A nanobody against an isomerase, mutant by mutant

The starting design was a nanobody of 126 residues, set against a largely helical surface of its target, an isomerase.

Target sequence: MPQILVDYSAELDFDRQGFAKELHPLIAEVIDTEVAACKTVFRPAVEYVLGDGASDEQMVLVEIKILAGRSTEQRAELTRRVLALLGAYVTVPLAYGVEVTELDRATYRFGHLAAR

Starting design: EVQLVESGGGVVQPGGSLRLSCAASGFTFSNYLMYWYRQAAGIERELIASILKNGNPYYVDSVKGRFTISRDNSENTMYLQMNSLRAEDTGLYYCARLSEYLPEYPSSSRRERYYWGQGTLVTVSS

Predicted starting complex, target first:
């Protein structure tokens, strides 16, 4: 049940909806899951510091939370492919990173409250 | 070198159908997620459908139920069956693959990060 968190420079203008629509099929392909299971949250960062504070780069940091059980090779491929996709969507100087975090099946729950 | 060639575009009346093809060469087609994009005049290219290497399709809401994406990995070809066409479906249709290249410097546009065909024109005339 992938949960994706995207922290981005609040002033960075990129097509976040388009990115998510390509991201979800990409995740589904690499880790053998379904697009319907993917959830992406965009969080604008109004204040952040890169390195020594002198950088003029924008920032995007992506965390992909997935259930444990995928191999290191799958997780590494996912980070590489998502980094490439993100780089397609941002055309300014950028500090960006992608990390995969494993969720423990025993301590993860997800549900829906359906519309009537 | 990666090459994508679209075909099958044409002029059709509203409610009509067209089938687009994308012939791929220069890479192992069966290993790649593939896309269909379209571009109406004066608008940026928009994603309309994607297909995983295993054939699982995904669609944007505006085409879901009317368009069907498929692939034949033995023929290195992707297809888009378009039914119940509407005037707003008019545009240039592209097949695409994301590049896995990680450059050191920003691209001048998003388009630079994909491989594209030249496009095939679909006109839905009323």

Residues are numbered sequentially along each chain, not by an antibody scheme. All structures and binding outcomes described here were computed, and none was measured.

The binder's CDR1 and CDR2 lay along one target helix. L33 rested on target P25 and L26, L52 on P25, A28 and E29, K53 on E29, and Y58 on nearby V35. CDR3 covered a second stretch, with L98 against target L85, E100 salt-bridged to R80 and R81, L102 on L83 and A84, and P106 on the loop from T91 to P93. The target's E22 accepted hydrogen bonds from binder Y35, Y37 and Y114 and paired with binder R110. Each mutant was made from, and compared with, the best design so far, called the incumbent.

Introducing K53E/P106A into the binder sharply lowered its predicted affinity. Binder K53 had lain against target E29 and made a backbone hydrogen bond with it, while P106 had fitted against target T91, V92 and P93. The mutant could not be placed reliably. A carboxylate beside E29 may have been repelled, and alanine offers the loop less surface than proline, but the two effects could not be separated. The starting design remained the incumbent.

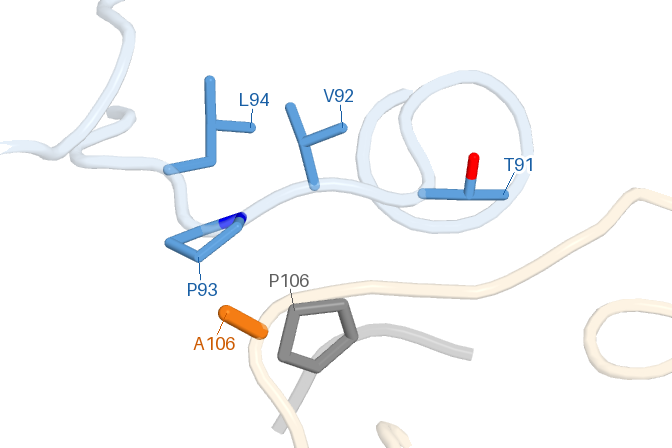
P106A laid onto the earlier design's pose, with the old side chain gray, the new one orange, and target T91, V92, P93 and L94 blue. These views use one predicted model apiece and draw its polar contacts as dashes; the description keeps to bonds found in a majority of the models.

Mutant L102P, judged against the target, showed a loss in predicted affinity. The CDR3 leucine had covered target L83 and A84, and with proline no dependable pose emerged. Proline both shortens the side chain and restricts the backbone, so its effect may depend on the surrounding sequence. The change was not kept.

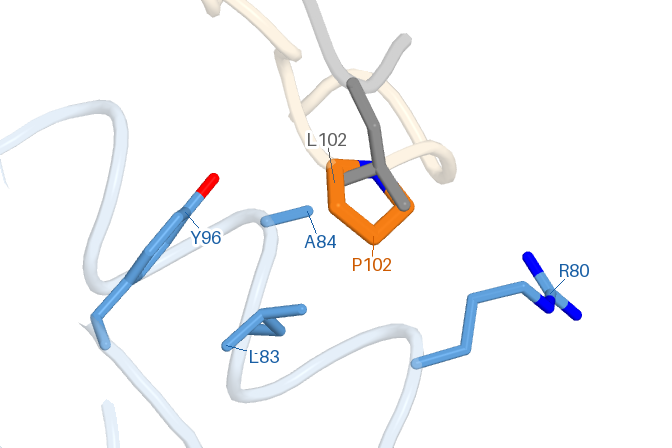
L102P with target R80, L83, A84 and Y96.

With Y101E, the modelled association seemed to improve. The tyrosine, in CDR3, had made no lasting contact, and the glutamate only grazed target A84, while binder R113 lost its packing against target G87. These contacts do not explain the gain, although extra negative charge might suit a helix carrying R80 and R81. This mutant became the incumbent.

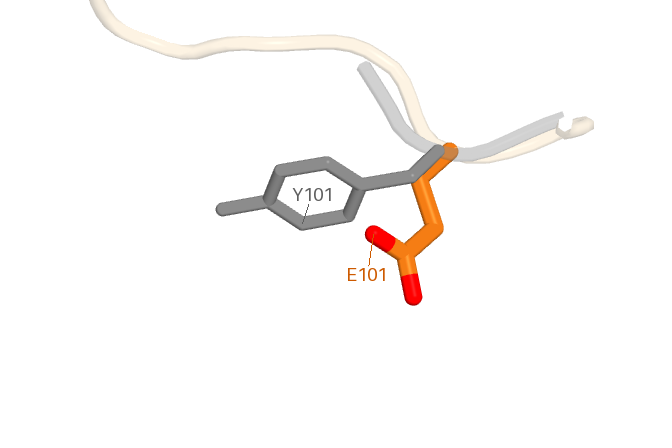
Y101E, with no target residue near enough to be drawn.

Introducing L98K/P103L greatly reduced the predicted affinity. Binder L98 had rested on target L85, and P103 had just brushed target Y96. The mutant had no trustworthy pose. Burying a charge against leucine is usually costly, and removing a proline could have loosened CDR3, so either change may have contributed. Both were dropped.

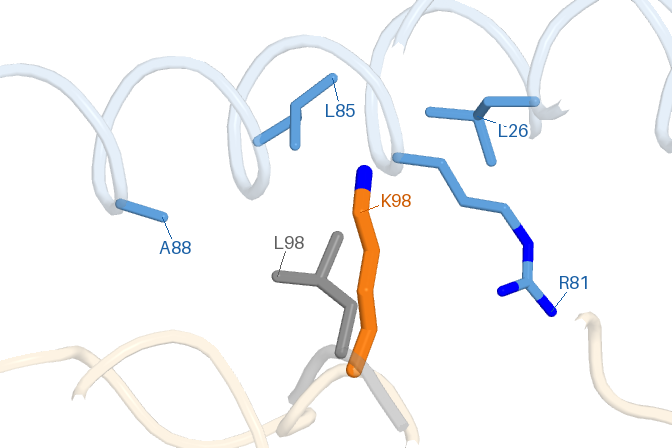
L98K laid onto the earlier design's pose, with target L26, R81, L85 and A88.

Mutant E100D showed a large loss in computed affinity. The CDR3 glutamate had formed salt bridges with target R80 and R81, whereas aspartate made only a backbone hydrogen bond with R80. The charge was the same, but the side chain was one methylene shorter, which suggests that reach mattered as well as charge. The incumbent kept E100.

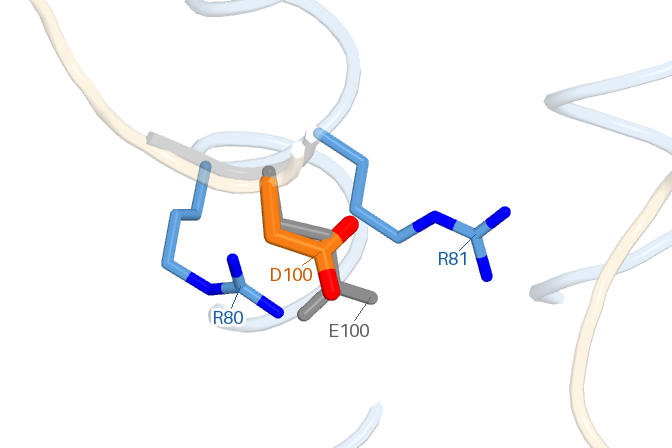
E100D with target R80 and R81.

With L98D, the predicted association seemed to deteriorate severely. The nonpolar side chain that had met target L85 gave way to a short, charged one, and the binder found no reliable placement. A carboxylate gives up water reluctantly and gains little from a neighbouring leucine, which probably accounts for the result. L98 stayed.

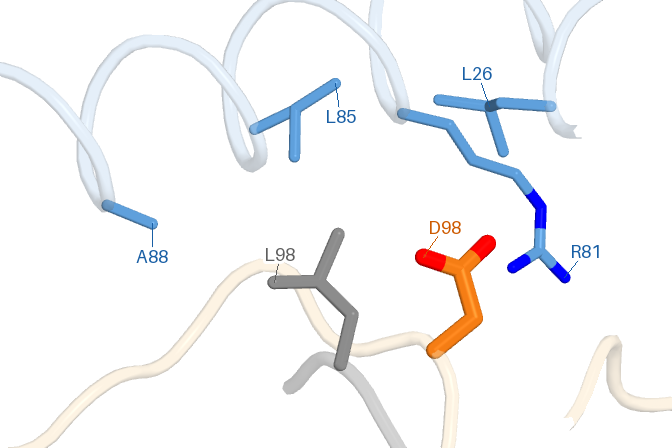
L98D laid onto the earlier design's pose, with target L26, R81, L85 and A88.

Introducing L33I into CDR1 lowered the predicted affinity by a wide margin. In the incumbent, the leucine touched target P25, L26 and E29. Isoleucine kept L26 and E29 but lost P25, and a new salt bridge from binder K53 to target E29 did not compensate. The two side chains are isomers, so branching closer to the backbone may have spoiled the fit against the helix. The incumbent stood.

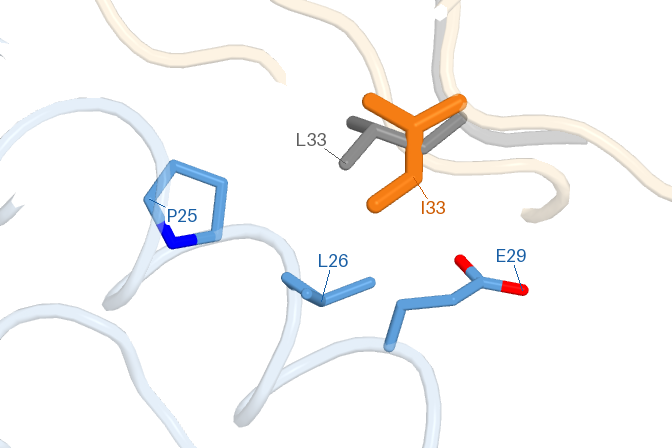
L33I with target P25, L26 and E29.

Mutant L98W/P106F gave a large loss in predicted affinity. Bulky aromatics replaced both the leucine on target L85 and the proline on target T91, V92 and P93, and the resulting pose was uncertain. Crowding at either CDR3 site is plausible, though neither change was tested alone. Neither was carried forward.

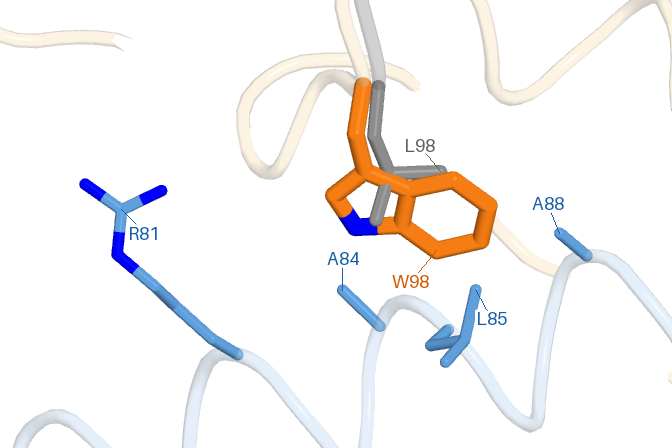
L98W laid onto the earlier design's pose, with target R81, A84, L85 and A88.

With L98F, the modelled association seemed to weaken. Phenylalanine kept the contact with target L85 and spread onto A84 and A88. Binder E100 added a backbone hydrogen bond with target R80 and packing on R81, and binder L102 also reached R80. The contacts therefore do not explain the loss, and they show that touching more of the target is no guarantee of a better prediction. The penalty was milder than for aspartate, consistent with a nonpolar site best suited to leucine, which was retained.

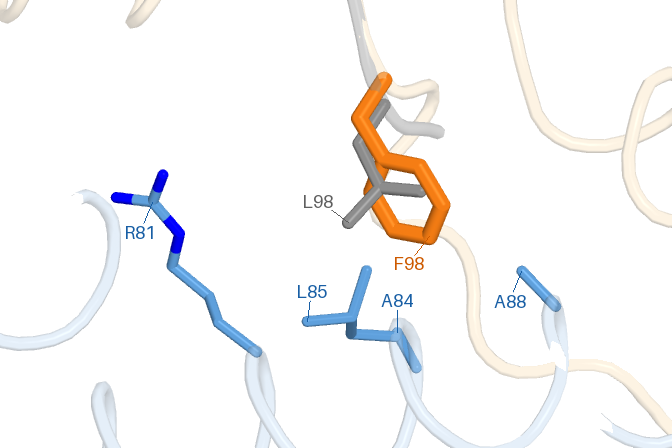
L98F with target R81, A84, L85 and A88.

Introducing Y35R into CDR1 sharply lowered the expected affinity. The tyrosine had leaned on target E22 and hydrogen-bonded to it. Arginine looks like a natural partner for glutamate, yet the mutant could not be positioned with confidence. The ring's packing may have been needed, or another positive charge may have sat poorly where binder R110 already engaged E22. The change was discarded.

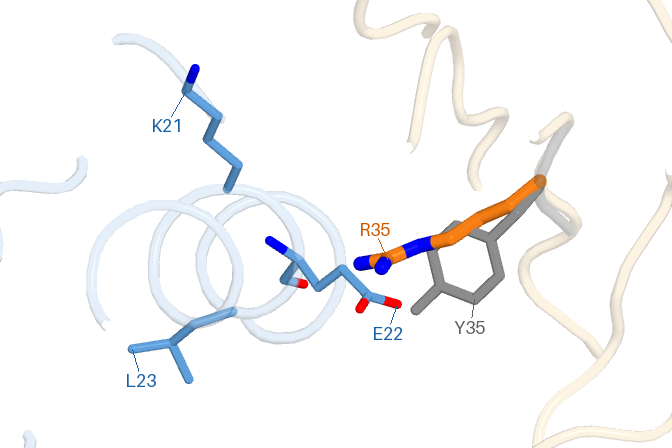
Y35R laid onto the earlier design's pose, with target K21, E22 and L23.

Mutant N56K/R111Y showed a large gain in predicted affinity. Neither original residue had touched the target consistently. K56, in CDR2, now formed a salt bridge with E34 in a target loop, while Y111, in CDR3, still had no regular partner. Elsewhere, binder E100 settled against target R81 and binder S107 hydrogen-bonded to the backbone of target G87. Binder L33, L52 and R110 lost their packing on target L26, A28 and A88, respectively. The salt bridge is the most visible explanation, but Y111 could have acted through the shape of CDR3, so the credit belongs to the pair. Both joined Y101E in the incumbent.

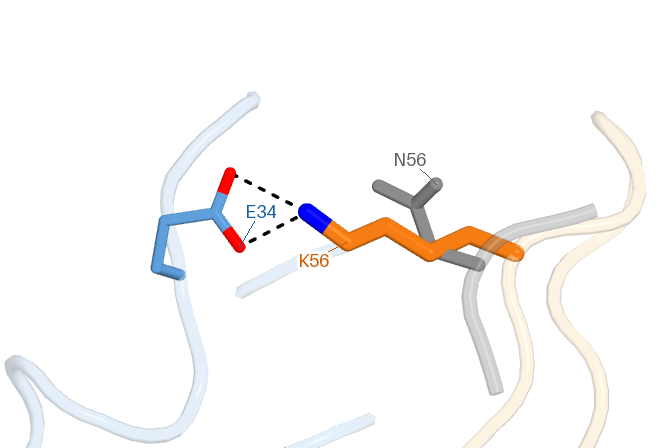
N56K with target E34.

With L52Y, the computed association seemed to deteriorate greatly. This CDR2 leucine had sat against target P25 and E29, a helical turn apart, and the tyrosine mutant gave no convincing pose. A longer, rigid ring may not have fitted so close to the helix. The incumbent was unchanged.

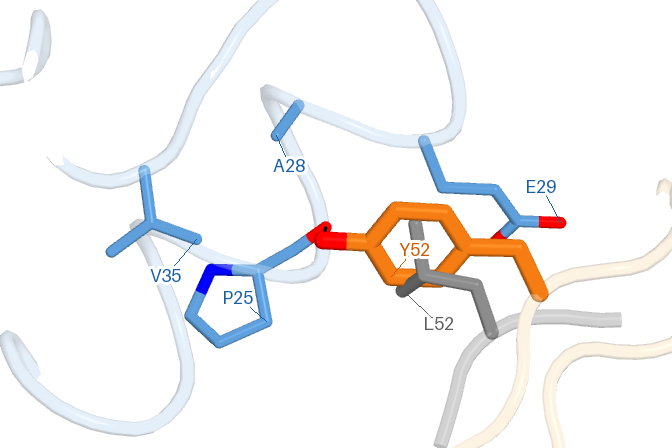
L52Y with target P25, A28, E29 and V35.

Introducing P106N/Y114R into CDR3 greatly lowered the predicted affinity. N106 kept the proline's contacts with target T91, V92 and P93 and added a hydrogen bond to the T91 backbone. Y114 had hydrogen-bonded to target E22 and lain against E22 and A88, whereas R114 formed a salt bridge with E22 and both packed against and hydrogen-bonded to target Y89. Among other shifts, binder R110 lost its own salt bridge to E22, binder Y35 moved its hydrogen bond to the E22 backbone, and binder Y58 left target P25. The new bonds may have cost a better arrangement around E22, although this mutant could not assign the blame. It was set aside.

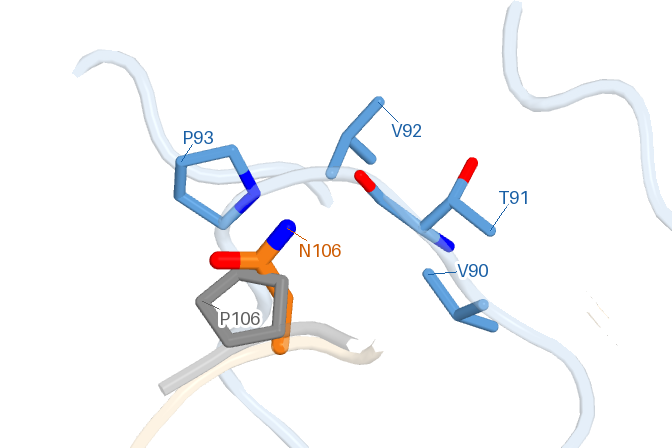
P106N with target V90, T91, V92 and P93.

Mutant S107L/S109Q showed a large loss in modelled affinity. In CDR3, S107 had hydrogen-bonded to the backbone of target G87, and S109 had skimmed target A88 and T91. Each replacement only grazed T91. Binder R110 switched its salt bridge from target E22 to D15, while binder L33 and L52 regained target L26 and A28. Leucine has no hydroxyl to offer G87, and the larger side chains may together have displaced the loop. Both serines stayed.

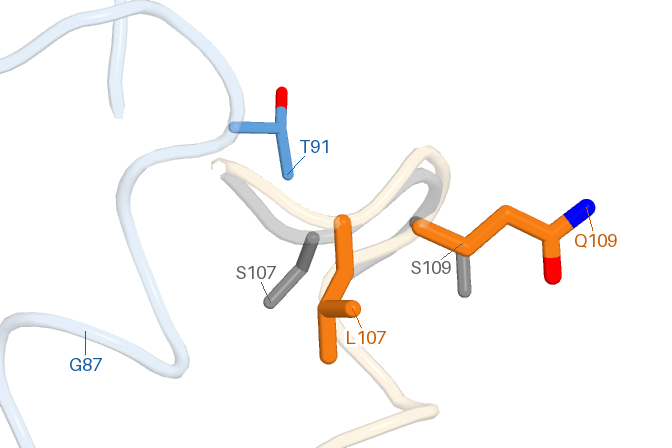
S107L/S109Q with target G87 and T91.

With R110V, the predicted association seemed to weaken drastically. The arginine had linked the two target helices, pairing with E22 while resting on Y89 and hydrogen-bonding to it. Valine has neither the charge nor the length for that role, a likely reason why no reliable pose was found. R110 was retained.

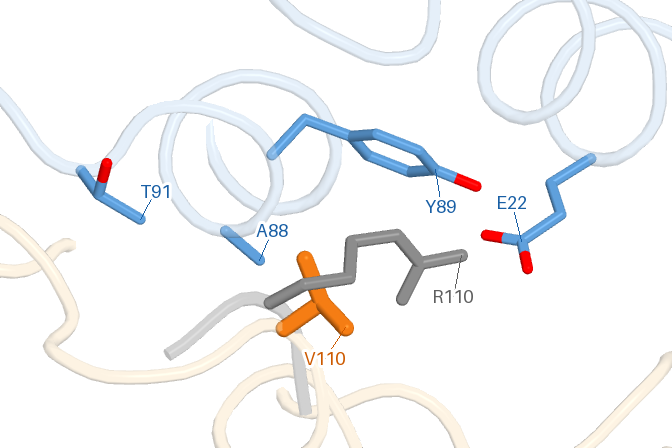
R110V with target E22, A88, Y89 and T91.

Introducing Y114R alone also sharply lowered the predicted affinity. In place of the tyrosine's contacts with target E22 and A88, arginine made a salt bridge to E22 and a hydrogen bond to Y89, and binder R110 lost exactly those interactions. Binder Y35 again shifted to the E22 backbone. The new arginine thus appeared to compete with R110 for its partners. This change was enough for a large loss, which left the effect of P106N unknown. The incumbent kept Y114.

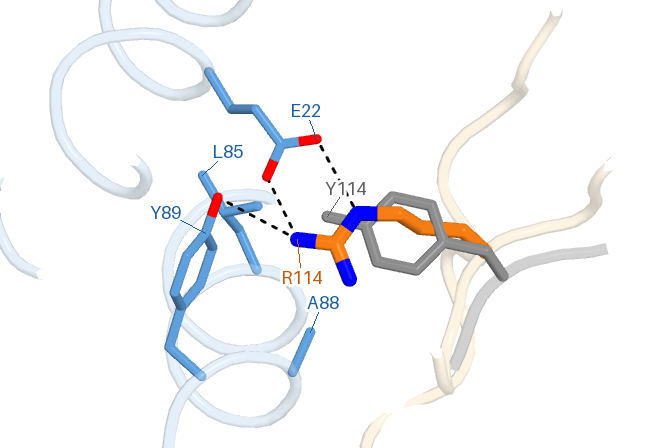
Y114R with target E22, L85, A88 and Y89.

Mutant L33P gave a large loss in computed affinity. Leucine had rested on target P25 and E29, but proline made only glancing contact with E29 and R81. Binder Y35 lost its hydrogen bond to target E22, binder L47 and S50 left target K21 and P25, and binder K53 came near the like charge of target R81. As with isoleucine, position 33 no longer met P25, which suggests that leucine's shape helped seat the binder on this helix. The change was rejected.

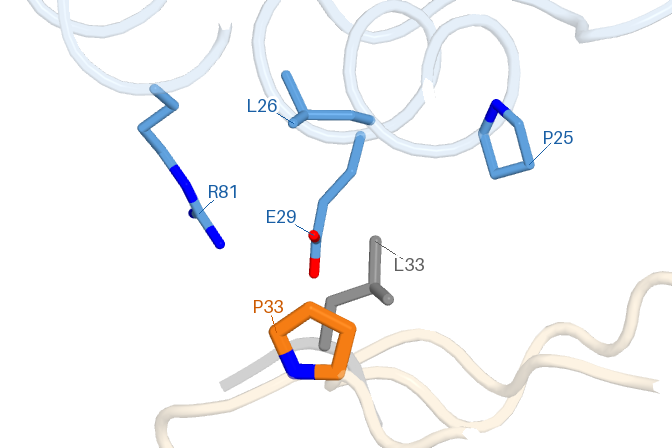
L33P with target P25, L26, E29 and R81.

With L102P, now made in an incumbent carrying N56K/Y101E/R111Y, the predicted association seemed to improve. Proline kept the leucine's contacts with target L83 and A84 and also reached R80. Binder E100 gained a backbone hydrogen bond with target R80, and binder P103 settled on target G87 and made a backbone hydrogen bond with Y96, although binder Y35 lost its hydrogen bond to target E22. The same change had been unfavorable in the starting design. Perhaps proline stabilized a loop shape that the intervening changes had made accessible, though which of them mattered was not isolated. The change was kept.

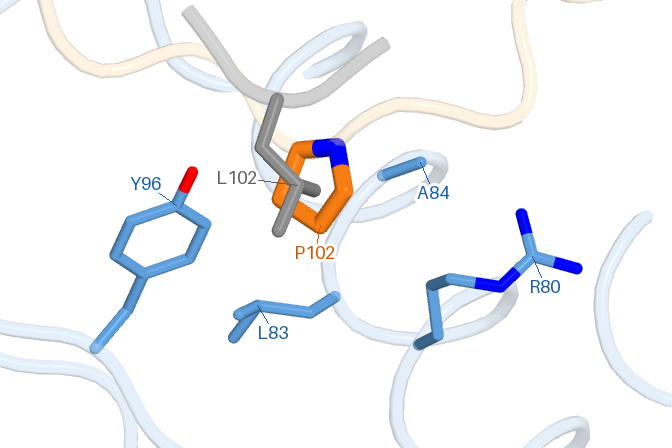
L102P with target R80, L83, A84 and Y96.

The best design overall was therefore N56K/Y101E/L102P/R111Y. It was predicted to bind far better than the starting design, and its interface was modelled with confidence.

Final design: EVQLVESGGGVVQPGGSLRLSCAASGFTFSNYLMYWYRQAAGIERELIASILKNGKPYYVDSVKGRFTISRDNSENTMYLQMNSLRAEDTGLYYCARLSEEPPEYPSSSRYERYYWGQGTLVTVSS

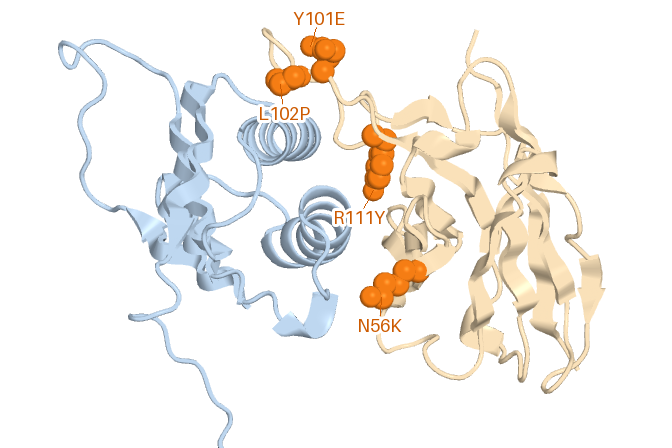
The whole final complex, with the target pale blue, the binder pale orange, and the side chains that differ from the start as orange spheres.

Against this target, the predictions favor a binder that spans both helices and meets their charges with side chains of suitable length. Target E22 is best surrounded by binder Y35, Y37 and Y114, with R110 linking it to target Y89. Target R80 and R81 call for glutamate at binder position 100. The nonpolar contacts favor leucine at binder positions 33 and 52, around target P25, and at 98, against target L85. The best design also keeps K53 beside target E29, P106 on the loop from T91 to P93, and S107 on the backbone of G87, though these were only varied in double mutants.

The predictions further favor glutamate at binder position 101, lysine at 56 facing target E34 together with tyrosine at 111, and, in that setting, proline at 102. They disfavor charge or aromatic bulk at 98, tyrosine at 52, isoleucine or proline at 33, a shorter acid at 100, valine at 110, and extra arginines beside target E22. Added contacts and conservative substitutions were both unreliable guides, and a change was best judged in the sequence that would carry it.